# Refining a nanobody against a bacterial thioredoxin-like protein

The target is a bacterial protein containing a thioredoxin-like fold, and the sequence used here may be just one domain of it.

Target sequence: MRALVLYHPNSEHSGQVEDYARDFKRFKGKDLELVSLETREGAHLAELYDVVRYPAVLVIGPDGVMQKIWEAPLMPLMDEVNSYVYDYNRDLARAQLLTISPLNS

Starting nanobody (VHH): QLQLVESGGGLVQAGGSMRLSCAASGFTDIYSMGWHRQAPGKQRELVAKIRDDVTIYDDSVKGRFTISRDNTKNTVYLQMNSLKVEDTAVYYCAATVRSDSGLTFYWGQGTQVTVSS

This is the structural model for those sequences.
């Protein structure tokens, strides 16, 4: 499971993003990767998944399967993001045969 | 019920051609549709994407693959020409729905494309 935030460092939203990621680790015990849109990786992810508003929180499952994207202007509720990370891992472990599937809920 | 159904995969010799289809049902407003692929042991990667008549291709397939859309049937097609062994993968149809809060991704179950030398 990969959870990340696409954002511009040194922007008006950068402090909010960095505080959010720190708080997410503290309150949910899970890492959010901070990915700069000014890097090749960040630009590639934005193009790959049609992200056009920043900051954006992405939850990507195993094998690169995109689950959900939350886009600006507000950071999403931490419980909502955490529910995607928790439910995906639990569902994958129970299914055992789940390879790659659409987001079904 | 939102659903994406792929068809058209199979076995083909290198240099050959193949056409994939993906029918979307239950969707009211699709922002983009496209094809991704996943070879064994690799991450899923974009192949081609169409949004409003704008097409985007991965460099590895540009000039060989063509994506098209039939809006009257909510169906997207991938015409694959000059196929190479490295094109062997499971091909997944994707549809994206945009809302005020962001993007929701829907994926088909995939269709195997195997290119033999």
């Amino acid at each position: 499971m990969r959870a990340l935030v696409l954002y511009h460092p040194n922007s008006e939203h950068s402090g909010q993003v960095e505080d959010y990621a720190r708080d997410f680790k503290r309150f949910k015990g899970k890492d959010l990767e901070l990915v700069s849109l000014e890097t090749r990786e960040g630009a590639h992810l934005a193009e790959l998944y049609d992200v056009v508003r920043y900051p954006a929180v992405l939850v990507i499952g195993p094998d690169g399967v995109m689950q959900k994207i939350w886009e600006a202007p507000l950071m999403p509720l931490m419980d909502e993001v955490n529910s995607y990370v928790y439910d995906y891992n639990r569902d994958l472990a129970r299914a055992q045969l789940l390879t790659i599937s659409p987001l079904n809920s | 019920q939102l659903q994406l159904v792929e068809s058209g995969g199979g076995l083909v010799q290198a240099g050959g051609s193949m056409r994939l289809s993906c029918a979307a049902s239950g969707f009211t407003d699709i922002y983009s549709m496209g094809w991704h692929r996943q070879a064994p042991g690799k991450q899923r990667e974009l192949v081609a994407k169409i949004r409003d008549d704008v097409t985007i291709y991965d460099d590895s397939v540009k000039g060989r693959f063509t994506i098209s859309r039939d809006n009257t049937k909510n169906t997207v097609y991938l015409q694959m020409n000059s196929l190479k062994v490295e094109d062997t993968a499971v091909y997944y149809c994707a549809a994206t729905v945009r809302s005020d809060s962001g993007l929701t991704f829907y994926w088909g179950q995939g269709t195997q494309v195997t290119v033999s030398s």

Residues are numbered sequentially along each chain, without an antibody numbering scheme. The target's site has two parts: a helix ending in E47, L48 and Y49 that leads into a loop bearing D50, and a stretch from D63 to E71 that is mostly strand. The nanobody meets them with its three CDR loops and part of its framework.

Each step mutates the working design, the best one so far. The structures and binding effects described, however plausible, are computed and have not been measured.

## Step 1: R98F

In CDR3, R98 forms a salt bridge with target E71 and a hydrogen bond to the backbone of target D50. With phenylalanine here, the modelled interaction gets much weaker, so R98 stays.

The variant has no reliably predicted pose. An aromatic ring can make neither polar contact, which probably explains the loss.

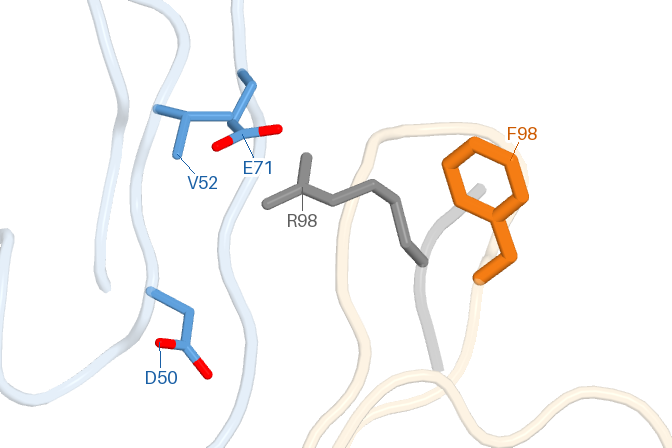
R98F near target D50, V52 and E71, laid onto the earlier pose, with the old side chain gray, the new one orange and target residues blue. Dashes in these pictures mark polar contacts in a single prediction; the text follows the consensus of the predictions, so the two can differ.

## Step 2: G102W

G102, also in CDR3, only grazes target I69 and E71. Tryptophan makes the modelled interaction far weaker and is discarded.

No dependable complex emerges. The indole may be too bulky to fit where the loop runs along the target strand.

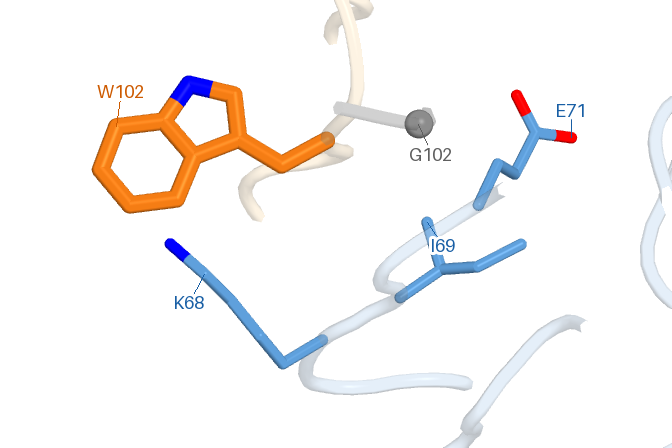
G102W with target K68, I69 and E71.

## Step 3: T104D

CDR3 residue T104 hydrogen-bonds to target K68. The modelled interaction gets stronger with aspartate, and T104D enters the working design.

The hydrogen bond becomes a salt bridge. A short, negatively charged side chain likely suits the positive lysine better than a neutral hydroxyl does.

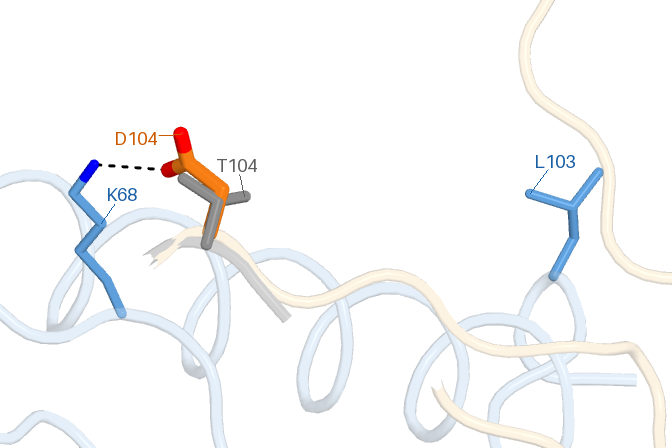
T104D with the target's K68 and L103.

## Step 4: Y31K

Y31 in CDR1 rests against target D50. Swapping it for lysine gives a weaker modelled interaction, and tyrosine is retained.

K31 still lies against D50 but forms no salt bridge. Binder T96 gains a hydrogen bond to D50 and binder L103 gains packing with target V51 and E71, while binder R98 loses its bond to the D50 backbone. That loss, or the missing ring, may outweigh the gains.

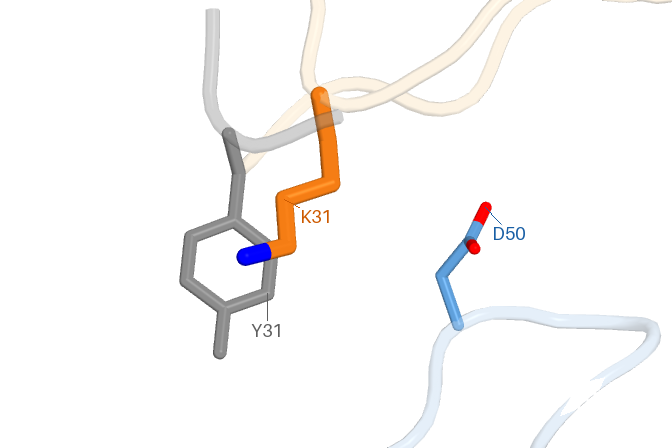
Y31K beside target D50.

## Step 5: D100Q

D100 in CDR3 uses its backbone to hydrogen-bond to target R53. Glutamine leaves the modelled interaction essentially unchanged, so the working design keeps D100.

The same bond persists, as is reasonable for a main-chain contact. The negative charge here seems dispensable.

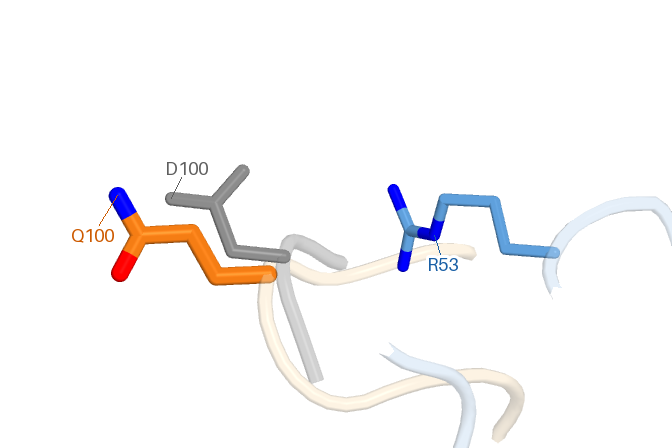
D100Q beside target R53.

## Step 6: D100G

The same aspartate, with its backbone bond to target R53, now becomes glycine. The modelled interaction gets much weaker, and the mutation is dropped.

The binder can no longer be placed with confidence. Since glutamine is tolerated, lost charge is an unlikely cause. Glycine may instead make the loop too flexible to hold its shape.

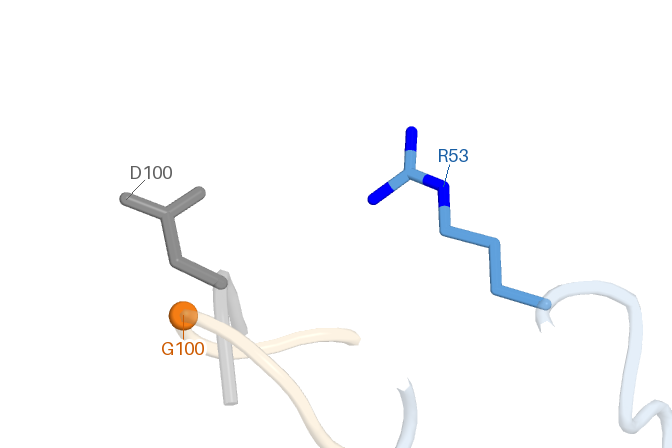
D100G beside target R53.

## Step 7: R98V

Binder R98 bonds to target E71 and the D50 backbone, and it also sits near the like charge of target R53. Valine yields a far weaker modelled interaction, so arginine remains.

No trustworthy pose is found. Both a large and a small hydrophobic residue fail here, suggesting that arginine's polar contacts are worth more than any repulsion costs.

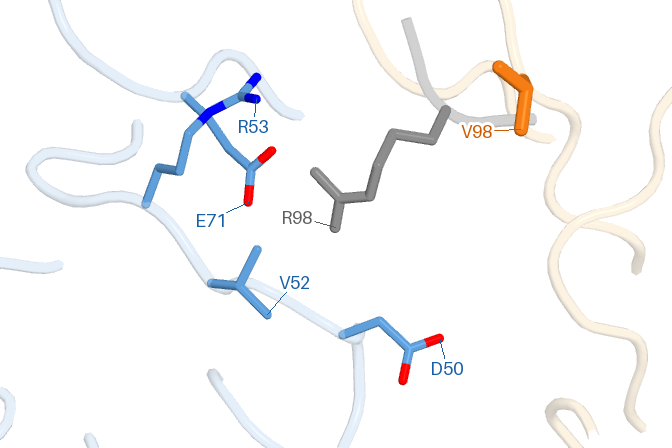
R98V laid onto the earlier pose, with target D50, V52, R53 and E71.

## Step 8: L103M

L103 in CDR3 packs against target D50 and I69 and pairs backbone to backbone with I69. With methionine, the modelled interaction becomes much weaker, and leucine is kept.

The pose is too uncertain for contacts to explain so large an effect. Perhaps branched leucine steadies the backbone pairing in a way that flexible methionine cannot.

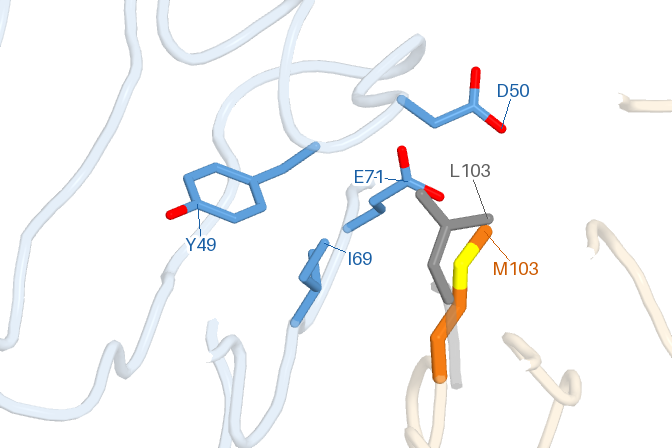
L103M with target Y49, D50, I69 and E71.

## Step 9: I56D, S101N and G102S

I56 in CDR2 makes only slight contact with target E47. In CDR3, S101 shares a backbone hydrogen bond with target E71, and G102 skims target R53, I69, W70 and E71. Together the mutations make the modelled interaction stronger, and all three are carried forward.

S102 now packs against target W70, N101 keeps the backbone bond, and binder D104 adds packing with target K68. D56 brings a like charge close to E47. The closer fit along the strand plausibly drives the gain, but no single mutation can be credited.

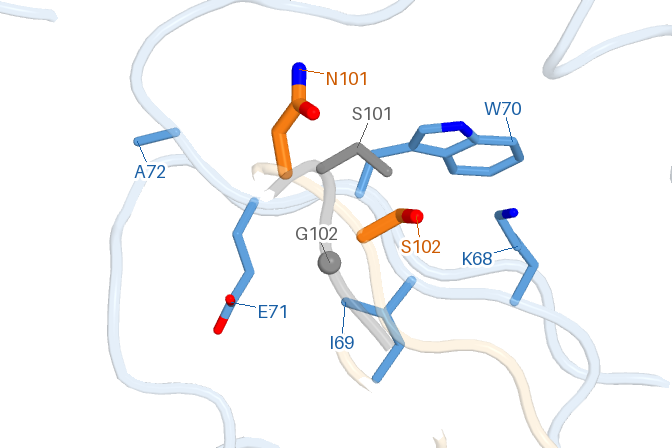
S101N and G102S with target K68, I69, W70, E71 and A72.

## Step 10: K49I

K49 in CDR2 forms a salt bridge with target D50 and hydrogen-bonds to the backbones of target E47 and L48. The modelled interaction is far weaker with isoleucine, which is rejected.

The prediction settles on no reliable arrangement. Lysine's amino group appears well matched to both the carbonyls at the helix end and the neighbouring acid, and a hydrocarbon can bond to neither.

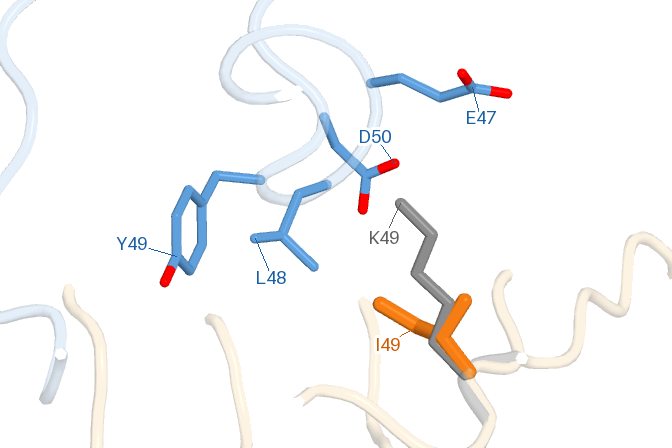
K49I laid onto the earlier pose, with target E47, L48, Y49 and D50.

## Step 11: D56T

Binder D56 lies near target E47, another acid. Changing it to threonine leaves the modelled interaction about level, and D56 stays.

T56 hardly reaches E47. Removing the like charge brings no clear benefit, so this position probably contributes little.

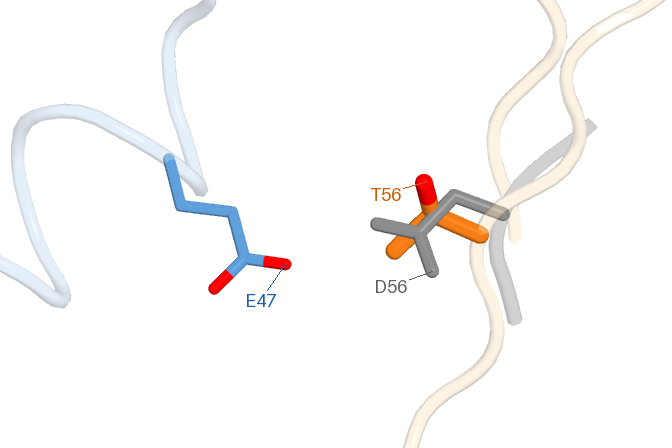
D56T beside target E47.

## Step 12: S32V

S32 in CDR1, hydrogen-bonded to target D50 at the start, only brushes it in the working design. Valine produces a stronger modelled interaction and is adopted.

V32 packs against D50. Binder K49 and R51 already supply that acid with charged partners, so filling the adjacent space may be more useful than offering a hydroxyl.

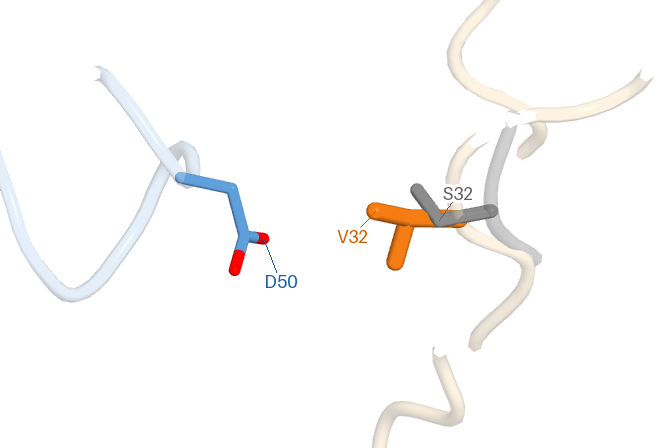
S32V beside target D50.

## Step 13: F105Y

F105 in CDR3 sits on a hydrophobic patch formed by target Y49, M66 and I69. The modelled interaction gets weaker with tyrosine, so phenylalanine remains.

Y105 keeps the packing and adds a hydrogen bond to the backbone of target Y49. However, target D50 loses its packing with binder Y31 and its salt bridge with binder R51. Accommodating the hydroxyl may shift the nanobody enough to cost more than the new bond earns.

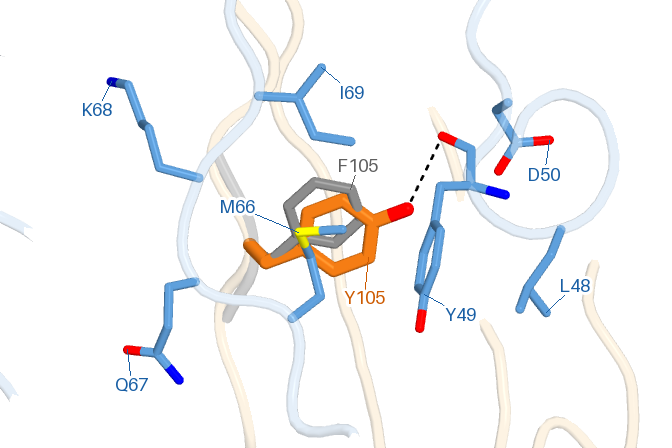
F105Y with target L48, Y49, D50 and M66 through I69.

## Step 14: K49I, R51E and N101Y

Binder K49 and R51 both form salt bridges with target D50, and K49 also bonds to the target helix's backbone. Binder N101 pairs with the backbone of target E71. This combination leaves the modelled interaction much weaker, and none of it is kept.

There is no credible pose to inspect. K49I is already very damaging alone, and R51E probably adds repulsion from D50, though neither its effect nor that of N101Y is isolated.

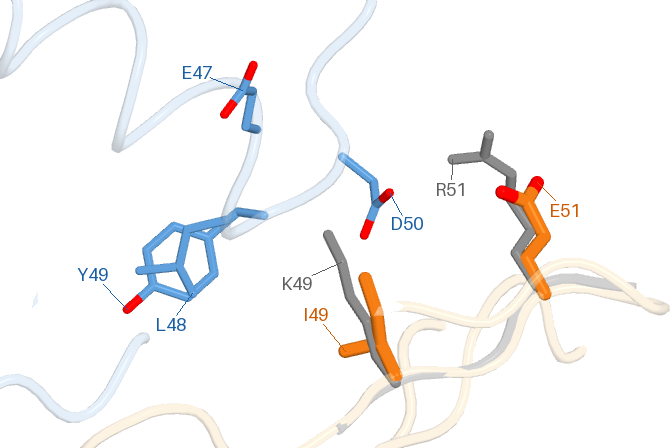
K49I and R51E laid onto the earlier pose, with target E47, L48, Y49 and D50.

## Step 15: R98F, N101R and L103A

In CDR3, R98 links target D50 and E71, N101 bonds to the E71 backbone, and L103 pairs with target I69 while packing against I69 and E71. A far weaker modelled interaction follows, and the working design is unchanged.

The binder's placement is uncertain. R98F could be enough to explain this, given step 1. Shortening leucine may also remove useful packing, but the contributions cannot be separated.

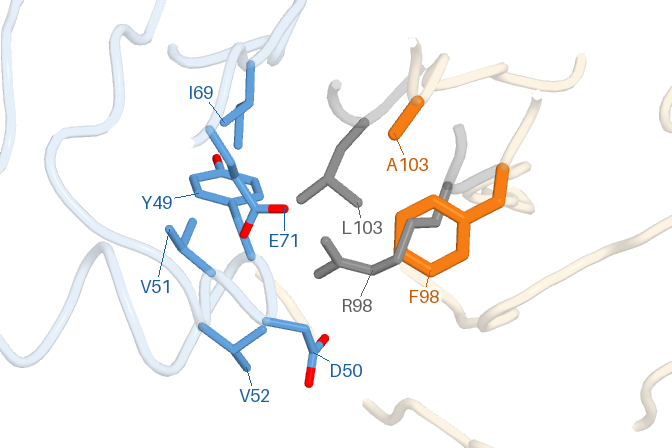
R98F and L103A laid onto the earlier pose, with target Y49, D50, V51, V52, I69 and E71.

## Step 16: V32H

Binder V32 lies against target D50. Histidine makes the modelled interaction much weaker and is not carried forward.

H32 both packs against D50 and hydrogen-bonds to it, and framework Q43 gains a bond to the backbone of target G64. Binder Y31, however, loses its packing with D50. The ring may crowd its neighbour, although the contacts do not fully explain the size of the drop.

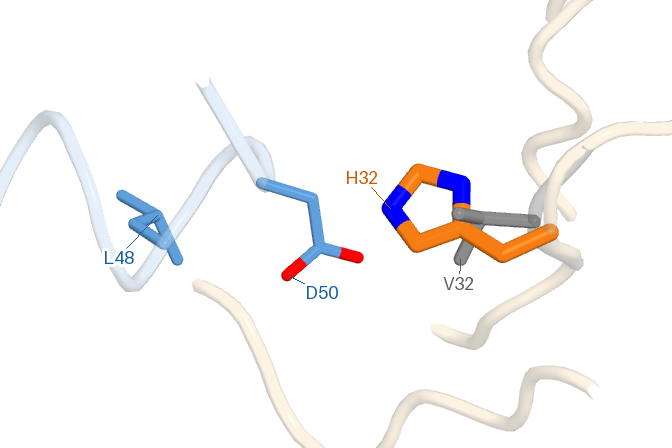
V32H with target L48 and D50.

## Step 17: V32N

The valine touching target D50 now becomes asparagine. The modelled interaction gets weaker, so V32 stays.

N32 trades packing for a hydrogen bond to D50, and binder R51 loses its salt bridge to that residue. Valine outperforms serine, histidine and asparagine, which suggests that this position suits a compact nonpolar group that leaves the acid's other partners undisturbed.

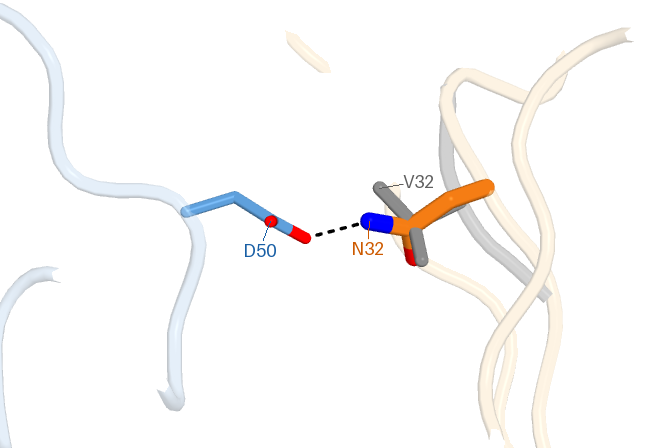
V32N beside target D50, with the old binder laid onto the new pose.

## The final design

The best design is the one reached in step 12, carrying S32V, I56D, S101N, G102S and T104D. Its modelled interaction is far stronger than the starting nanobody's, and its interface is predicted with confidence.

Final sequence: QLQLVESGGGLVQAGGSMRLSCAASGFTDIYVMGWHRQAPGKQRELVAKIRDDVTDYDDSVKGRFTISRDNTKNTVYLQMNSLKVEDTAVYYCAATVRSDNSLDFYWGQGTQVTVSS

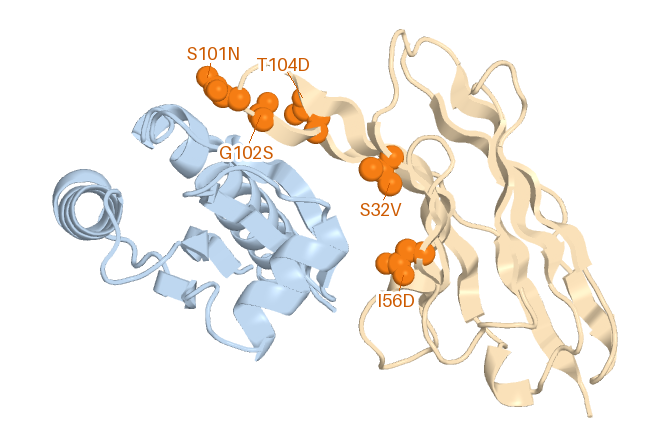
The final complex, with the target pale blue, the binder pale orange and the side chains that differ from the start as orange spheres.

## What this target wants from a binder

Around target D50, the predictions favor long, positive side chains backed by close packing. Binder K49 and R51 form salt bridges with it, R98 links its backbone to target E71, and aromatic Y31 and compact V32 rest against it.

Along the target strand, they favor backbone pairing through binder positions 101 and 103, with leucine at 103, a small residue such as serine at 102, an acid at 104 facing target K68, and phenylalanine at 105 on the hydrophobic patch. Framework R44, L46 and W107 extend the interface over target L48, D63, V65 and M66, though no step tests them. Binder position 56 appears tolerant, and position 100 accepts glutamine.

The predictions disfavor hydrophobic replacements for binder K49 or R98, lysine at 31, glycine at 100, tryptophan at 102 and even methionine at 103. They also disfavor adding a hydrogen bond at 32 or 105 at the expense of existing contacts with target D50.